The starting design was a nanobody set against a largely helical surface of the UPF0342 protein RBAM_010030 from Bacillus velezensis. All structures and outcomes described here were computed from models of the interface, not measured.

Target: MAVHFYDAAYDLEKALRNSDEYSRLRGLYDQVNADESAKRMFDNFRNVQLQLQQKQMSGEEITQEEVEQAQKTVALVQQHELISQLMEAEQRMSMLIGELNKIIMKPLEELYGSQQ

Starting nanobody: EVQLVESGGGVVQPGGSLRLSCAASGFLFFLYTLYWYRQAAGIERELIAYINVTGKTTYVDSVKGRFTISRDNSENTMYLQMNSLRAEDTGLYYCARGQYVRFTLESFAISNLHWGQGTLVTVSS

This is the structural model for those sequences.
Amino acid sequence: MAVHFYDAAYDLEKALRNSDEYSRLRGLYDQVNADESAKRMFDNFRNVQLQLQQKQMSGEEITQEEVEQAQKTVALVQQHELISQLMEAEQRMSMLIGELNKIIMKPLEELYGSQQ
Amino acid sequence: EVQLVESGGGVVQPGGSLRLSCAASGFLFFLYTLYWYRQAAGIERELIAYINVTGKTTYVDSVKGRFTISRDNSENTMYLQMNSLRAEDTGLYYCARGQYVRFTLESFAISNLHWGQGTLVTVSS
Repeated sequence: MAVHFYDAAYDLEKALRNSDEYSRLRGLYDQVNADESAKRMFDNFRNVQLQLQQKQMSGEEITQEEVEQAQKTVALVQQHELISQLMEAEQRMSMLIGELNKIIMKPLEELYGSQQ
Repeated sequence: EVQLVESGGGVVQPGGSLRLSCAASGFLFFLYTLYWYRQAAGIERELIAYINVTGKTTYVDSVKGRFTISRDNSENTMYLQMNSLRAEDTGLYYCARGQYVRFTLESFAISNLHWGQGTLVTVSS
């Protein structure tokens, strides 16, 4: 009977795997990665975003050329319906995970959250 | 320095309209998903709408069909057009930005957003 919360955690994992949010995300992910052109476009967009975010967080200068390149990649993915749907599904999954984390943290939030 | 400044709040009668603005600076606006939240007195902030980098929008059911979120990347500004306002729409309206530009494994752990200071909307008869 000790350590039942690990059983609950695995039940949560199963629920997540069976969720509409995960099913949609996995289906769109597979479709994008099966399309070589879409995969290259999405991977390039992802890499440009991450590179620029890292520079911005570290205070490094972002050149006008880098901004223009990023703007072009955004414009390309904006017009790509499958990639746009994947990004929407990613966002919905991120929101779901955030809500689950809020539930898990609630006992600690109740204990420390009001800190008088 | 990341800044988000809301404006356009005010007092309006039920059935009225308001247009909120969120002026952003200190980051590459066009790379981020942007959010509108609201907070009524005594209640936690609630998400009402967001718009991602491709311009796709999502609304909670209580505002769908009445509110329209949009963004103007050339002006670094997000908008919320609020129509058919009701008393229950009264509250502080916040714009927010995600911590990461896009979905990554690191973003799964994120509940933290960068927030504006809020603009008050009062719907009263």

In the nanobody, numbered sequentially, CDR1 laid Leu28, Phe30 and Leu31 on a hydrophobic patch around target Leu52 and Val67. CDR2 met target Gln78 and Glu81, while CDR3 reached from target Arg46 to Ile97. Each variant was built on the best design so far, called the template.

## Variant 1: V53L, S107Y

These mutations enlarged Val53, which rested on target Phe45, and Ser107, which grazed target Ser94. The predicted effect was neutral, and neither was kept. Leu53 added target Val74 and Met87, and Tyr107 reached target Ile97, but contacts lost nearby may have offset these gains.

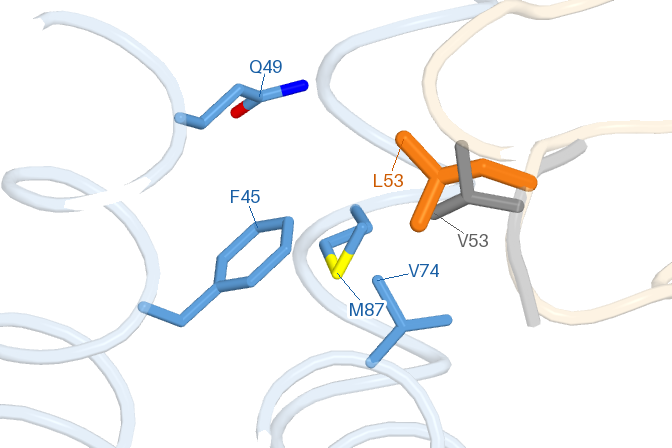
V53L beside target Phe45, Val74 and Met87, with the old side chain gray, the new orange and the target blue. The close-ups each come from a single predicted structure, whose polar contacts are dashed; the text goes by what most predictions agree on, which may be fewer bonds.

## Variant 2: R102A, I110E

Arg102 lay against target Gln49 and the likewise positive Arg46, while Ile110 had no steady partner. Together, R102A and I110E were computed to be favorable and entered the template. Ala102 met target Leu50, and Glu110 made no lasting contact. Relief of charge repulsion was a plausible cause, although neither mutation was tested alone.

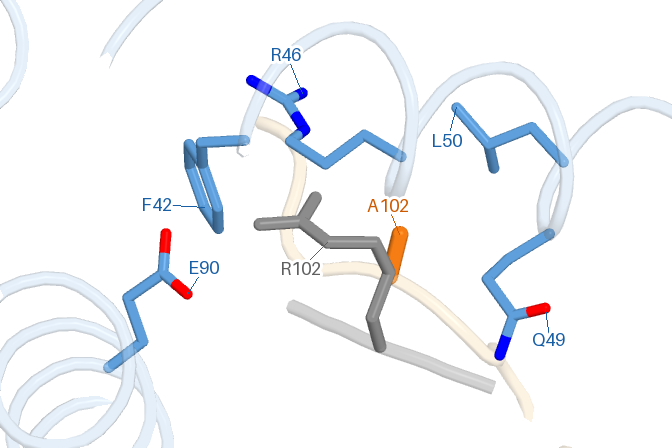
R102A near target Arg46, Gln49 and Leu50.

## Variant 3: Y32N, T54Y

Y32N replaced a ring that now only brushed target Gln53 and Gln56; T54Y enlarged a residue touching target Gln78. The variant was a far poorer predicted binder. Asn32 found no partner, whereas Tyr54 added target Ser84 and Met87. Either the lost ring or the added bulk could have been responsible.

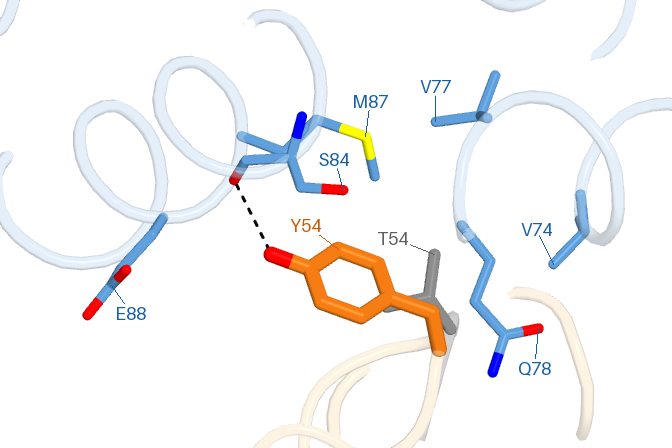
T54Y with target Gln78, Ser84 and Met87.

## Variant 4: A102R, S111A

A102R restored arginine where alanine touched target Leu50, and S111A trimmed a serine skimming target Gly98 and Asn101. The pair was inferior by the score. Arg102 made more contacts, including a hydrogen bond to the backbone of target Arg46, but renewed repulsion from that residue may have outweighed them.

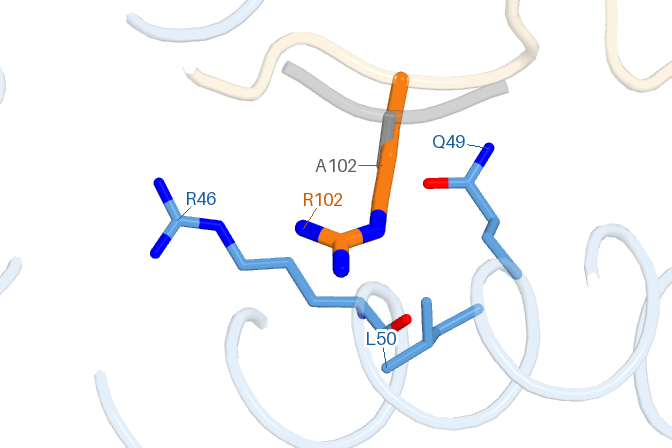
A102R facing target Arg46, Gln49 and Leu50.

## Variant 5: Y32L

Tyr32, at the edge of target Gln53 and Gln56, became leucine. The predicted effect was probably negative, and the template stood. Leu32 held no steady contact, suggesting that tyrosine's reach and hydroxyl better suited these polar amides.

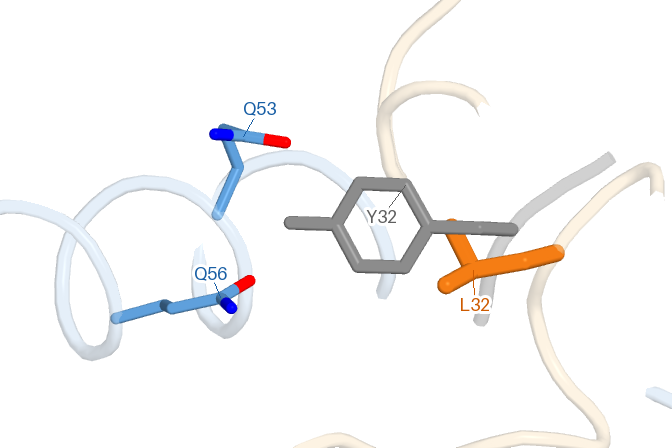
Y32L near target Gln53 and Gln56.

## Variant 6: L28S, F108Q

Two hydrophobic residues became polar: Leu28, which lay on target Leu52 and Ile62, and Phe108, which covered target Glu90, Met93 and Ser94. This was computed to be unfavorable. Ser28 and Gln108 formed hydrogen bonds to target Gln56 and Ser94, respectively, which apparently did not repay the lost nonpolar packing.

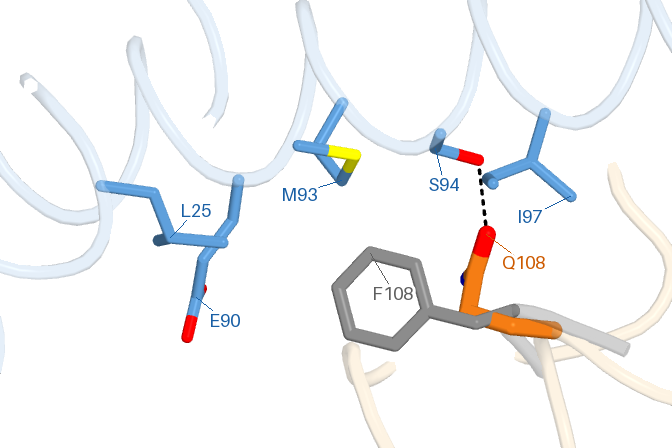
F108Q beside target Glu90, Met93 and Ser94.

## Variant 7: T104S, E110I

T104S removed a methyl group from a residue grazing target Arg46, and E110I reverted the unpartnered glutamate. A poorer predicted binder resulted. Ser104 brushed target Glu90, and Ile110 met target Asn101. The cost may have lain in neighboring Ala102 and Phe103, which both lost packing.

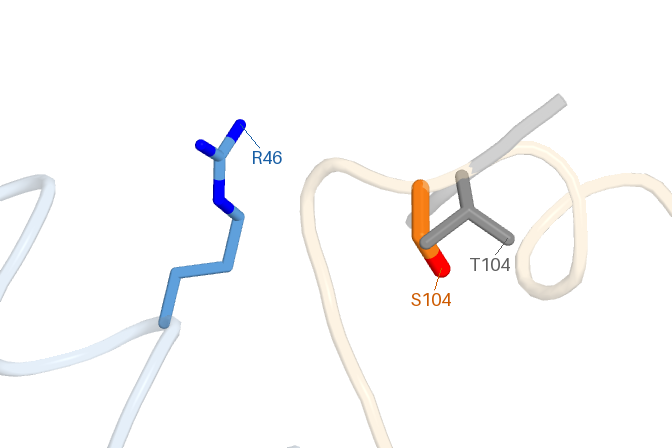
T104S next to target Arg46.

## Variant 8: T54N, Y100S

Thr54, touching target Gln78, became asparagine, and Tyr100, just reaching target Gln53, became serine. The predicted effect was negative. Asn54 stayed against Gln78, although the backbone hydrogen bond to it passed to binder Val53, and Ser100 had no steady partner. These contacts did not clearly explain the decline.

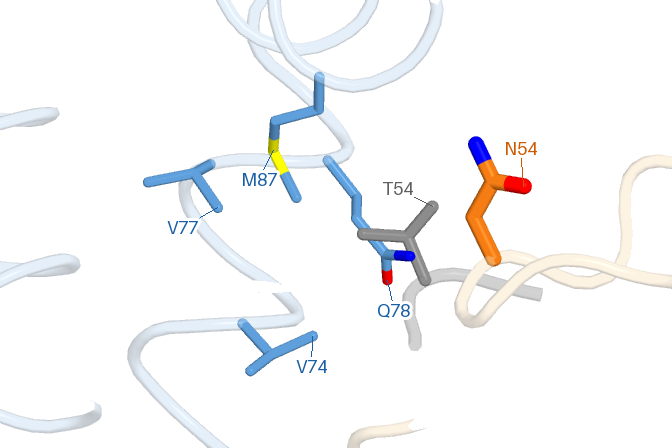
T54N among target Val77, Gln78 and Met87.

## Variant 9: T54V

T54V exchanged a hydroxyl for a methyl group beside target Gln78. The variant was equivalent by the score, so threonine stayed. Val54 kept the backbone hydrogen bond and added target Val77 and Met87, suggesting that the hydroxyl was dispensable in a side chain of this shape.

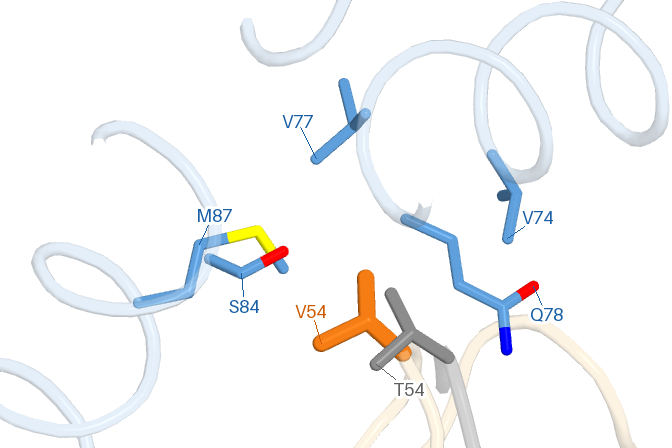
T54V with target Val77, Gln78 and Met87.

## Variant 10: F103G

F103G deleted a ring that lay across target Glu90, Gln91 and Ser94. This gave a better predicted binder, which became the template. The backbone at position 103 switched its hydrogen bond from target Arg46 to Glu90, and binder Tyr100 now occupied target Met87, Glu90 and Gln91. Glycine's small size and flexibility probably let the loop resettle.

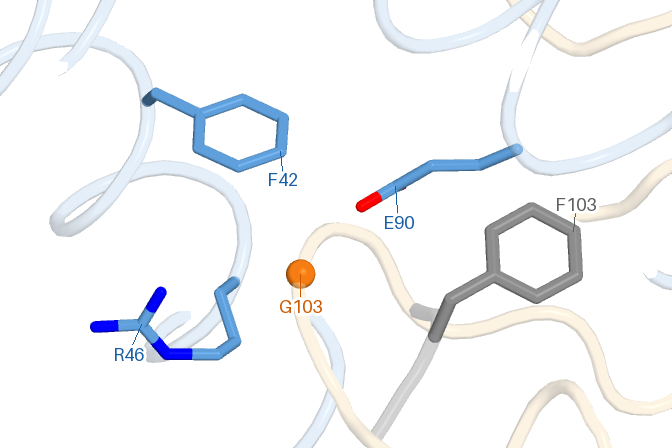
F103G near target Phe42, Arg46 and Glu90, with the old binder laid onto the new pose.

## Variant 11: V101I

Val101, seated on target Gln49 and Leu50, was lengthened to isoleucine. The mutation was computed to be neutral and was not retained. Ile101 reached target Gln53 as binder Tyr32 lost it, perhaps an even trade.

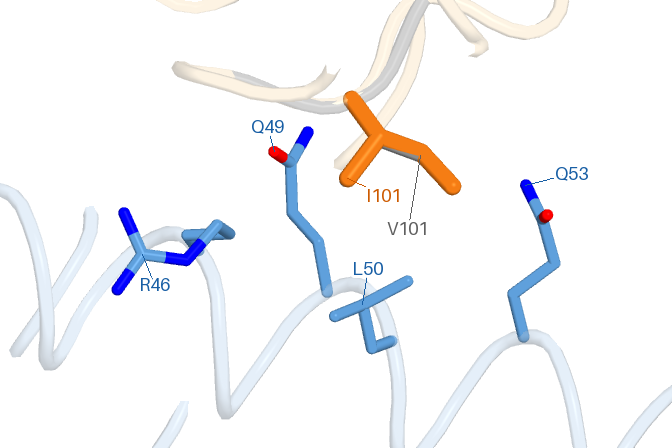
V101I beside target Gln49, Leu50 and Gln53.

## Variant 12: E110G

Glu110, still without a steady partner, became glycine. The prediction hardly moved, and glutamate remained. Gly110 only skimmed target Asn101, and the acidic side chain seemed to have contributed little in this template.

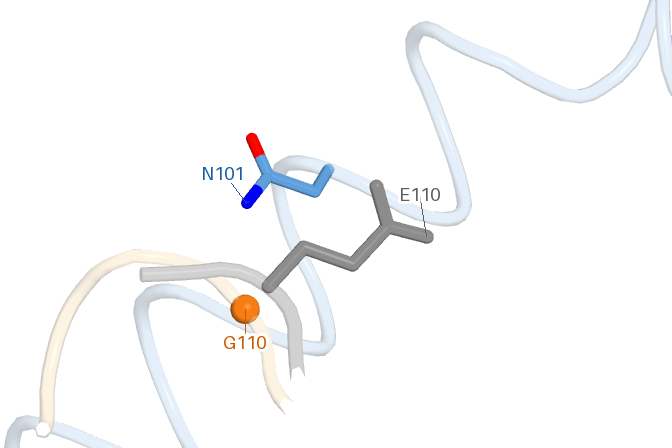
E110G near target Asn101.

## Variant 13: Y100L

Y100L replaced the tyrosine that touched target Met87 and Gln91 and hydrogen-bonded to target Glu90. By the score, leucine was inferior. It turned toward target Leu52 and Gln53, where binder Leu28, Leu31 and Tyr32 lost contacts, so it may have competed with CDR1 for the same surface.

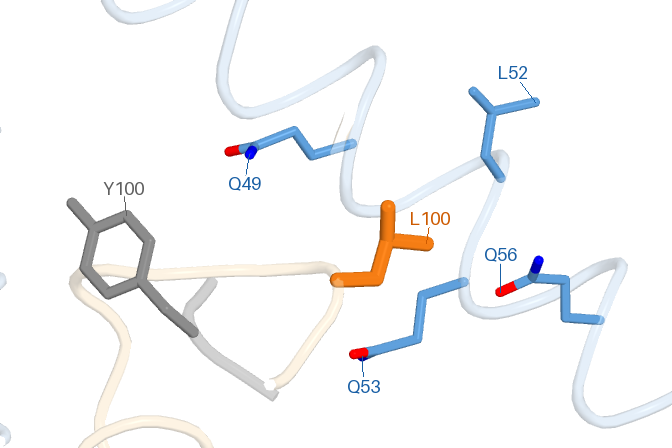
Y100L with target Gln49, Leu52 and Gln53, the old binder superimposed on the new pose.

## Variant 14: V53L, T54Y

Val53 touched target Phe45 and Val74, and Thr54 touched target Val77, Gln78 and Met87. Enlarging both, as V53L and T54Y, was computed to be unfavorable. Leu53 kept the same partners and Tyr54 gained hydrogen bonds to target Ser84 and Glu88, but binder Tyr32 lost target Gln53 and Gln56. Bulk in CDR2 may have shifted the nanobody.

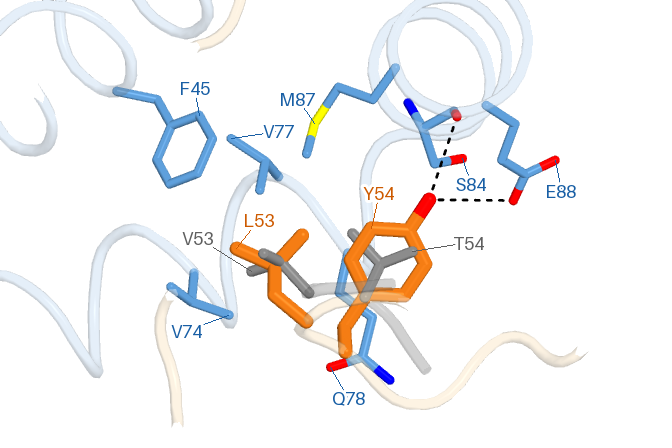
V53L and T54Y amid target Phe45, Val74, Gln78, Ser84 and Glu88.

## Variant 15: Q99F, Y100H

Q99F replaced a glutamine grazing target Gln53, and Y100H shrank the ring lying on target Met87, Glu90 and Gln91. The predicted effect was positive, and both were kept. Phe99 settled on target Gln49 and Gln53, while His100 retained only a backbone hydrogen bond to Gln49. Binder Tyr35 and Tyr50 regained target Gln91. Either the new packing or the room freed around Gln91 could have helped.

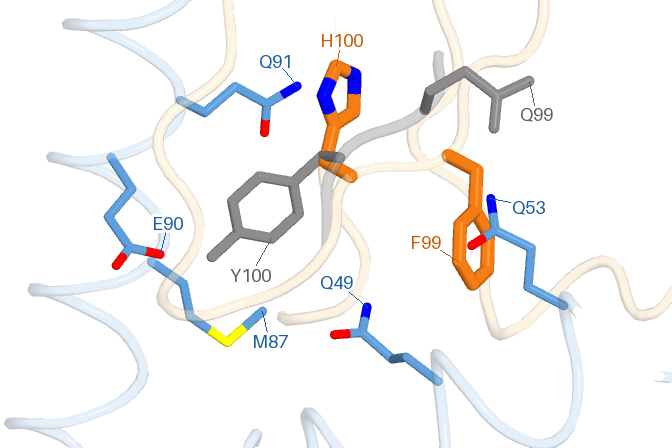
Q99F and Y100H with target Gln49, Gln53, Met87, Glu90 and Gln91.

## The final design

Variant 15 was the best overall, carrying Q99F, Y100H, R102A, F103G and I110E, all in CDR3. It was a far better predicted binder than the start, with a confidently modelled interface.

Final nanobody: EVQLVESGGGVVQPGGSLRLSCAASGFLFFLYTLYWYRQAAGIERELIAYINVTGKTTYVDSVKGRFTISRDNSENTMYLQMNSLRAEDTGLYYCARGFHVAGTLESFAESNLHWGQGTLVTVSS

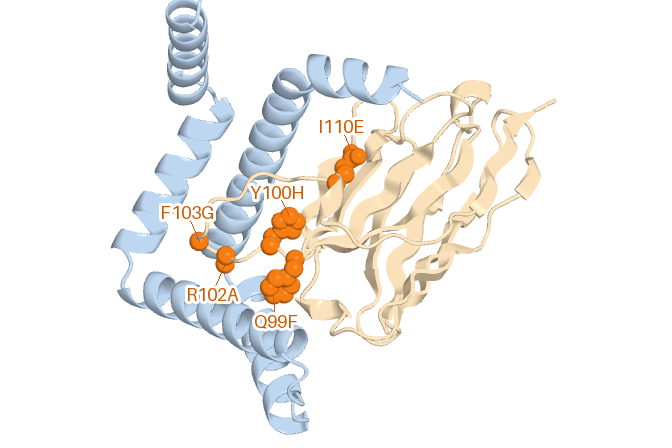
The final complex, with the target pale blue, the binder pale orange and the mutated side chains as orange spheres.

The predictions favored hydrophobic residues at binder positions 28 and 30, over the patch around target Ile62 and Val67. They favored tyrosines facing glutamines: binder 32 at target Gln56, and the unvaried 35 and 50 at target Gln91. In CDR2, a compact threonine or valine suited position 54, while Lys56 paired with target Glu81.

In CDR3, the favored design placed Phe99, accompanied by His100, against target Gln49 and Gln53, and Phe108 against target Met95. Small residues at 102 and 103 bonded through their backbones to target Gln49 and Glu90. Glu110 ended in a salt bridge with target Lys102, although glycine had earlier served as well.

The predictions argued against leucine at 100 and, less directly, against positive charge near target Arg46, tyrosine at 54, loss of binder Tyr32, and polar residues at both 28 and 108. Extra contacts alone did not reliably improve predicted binding.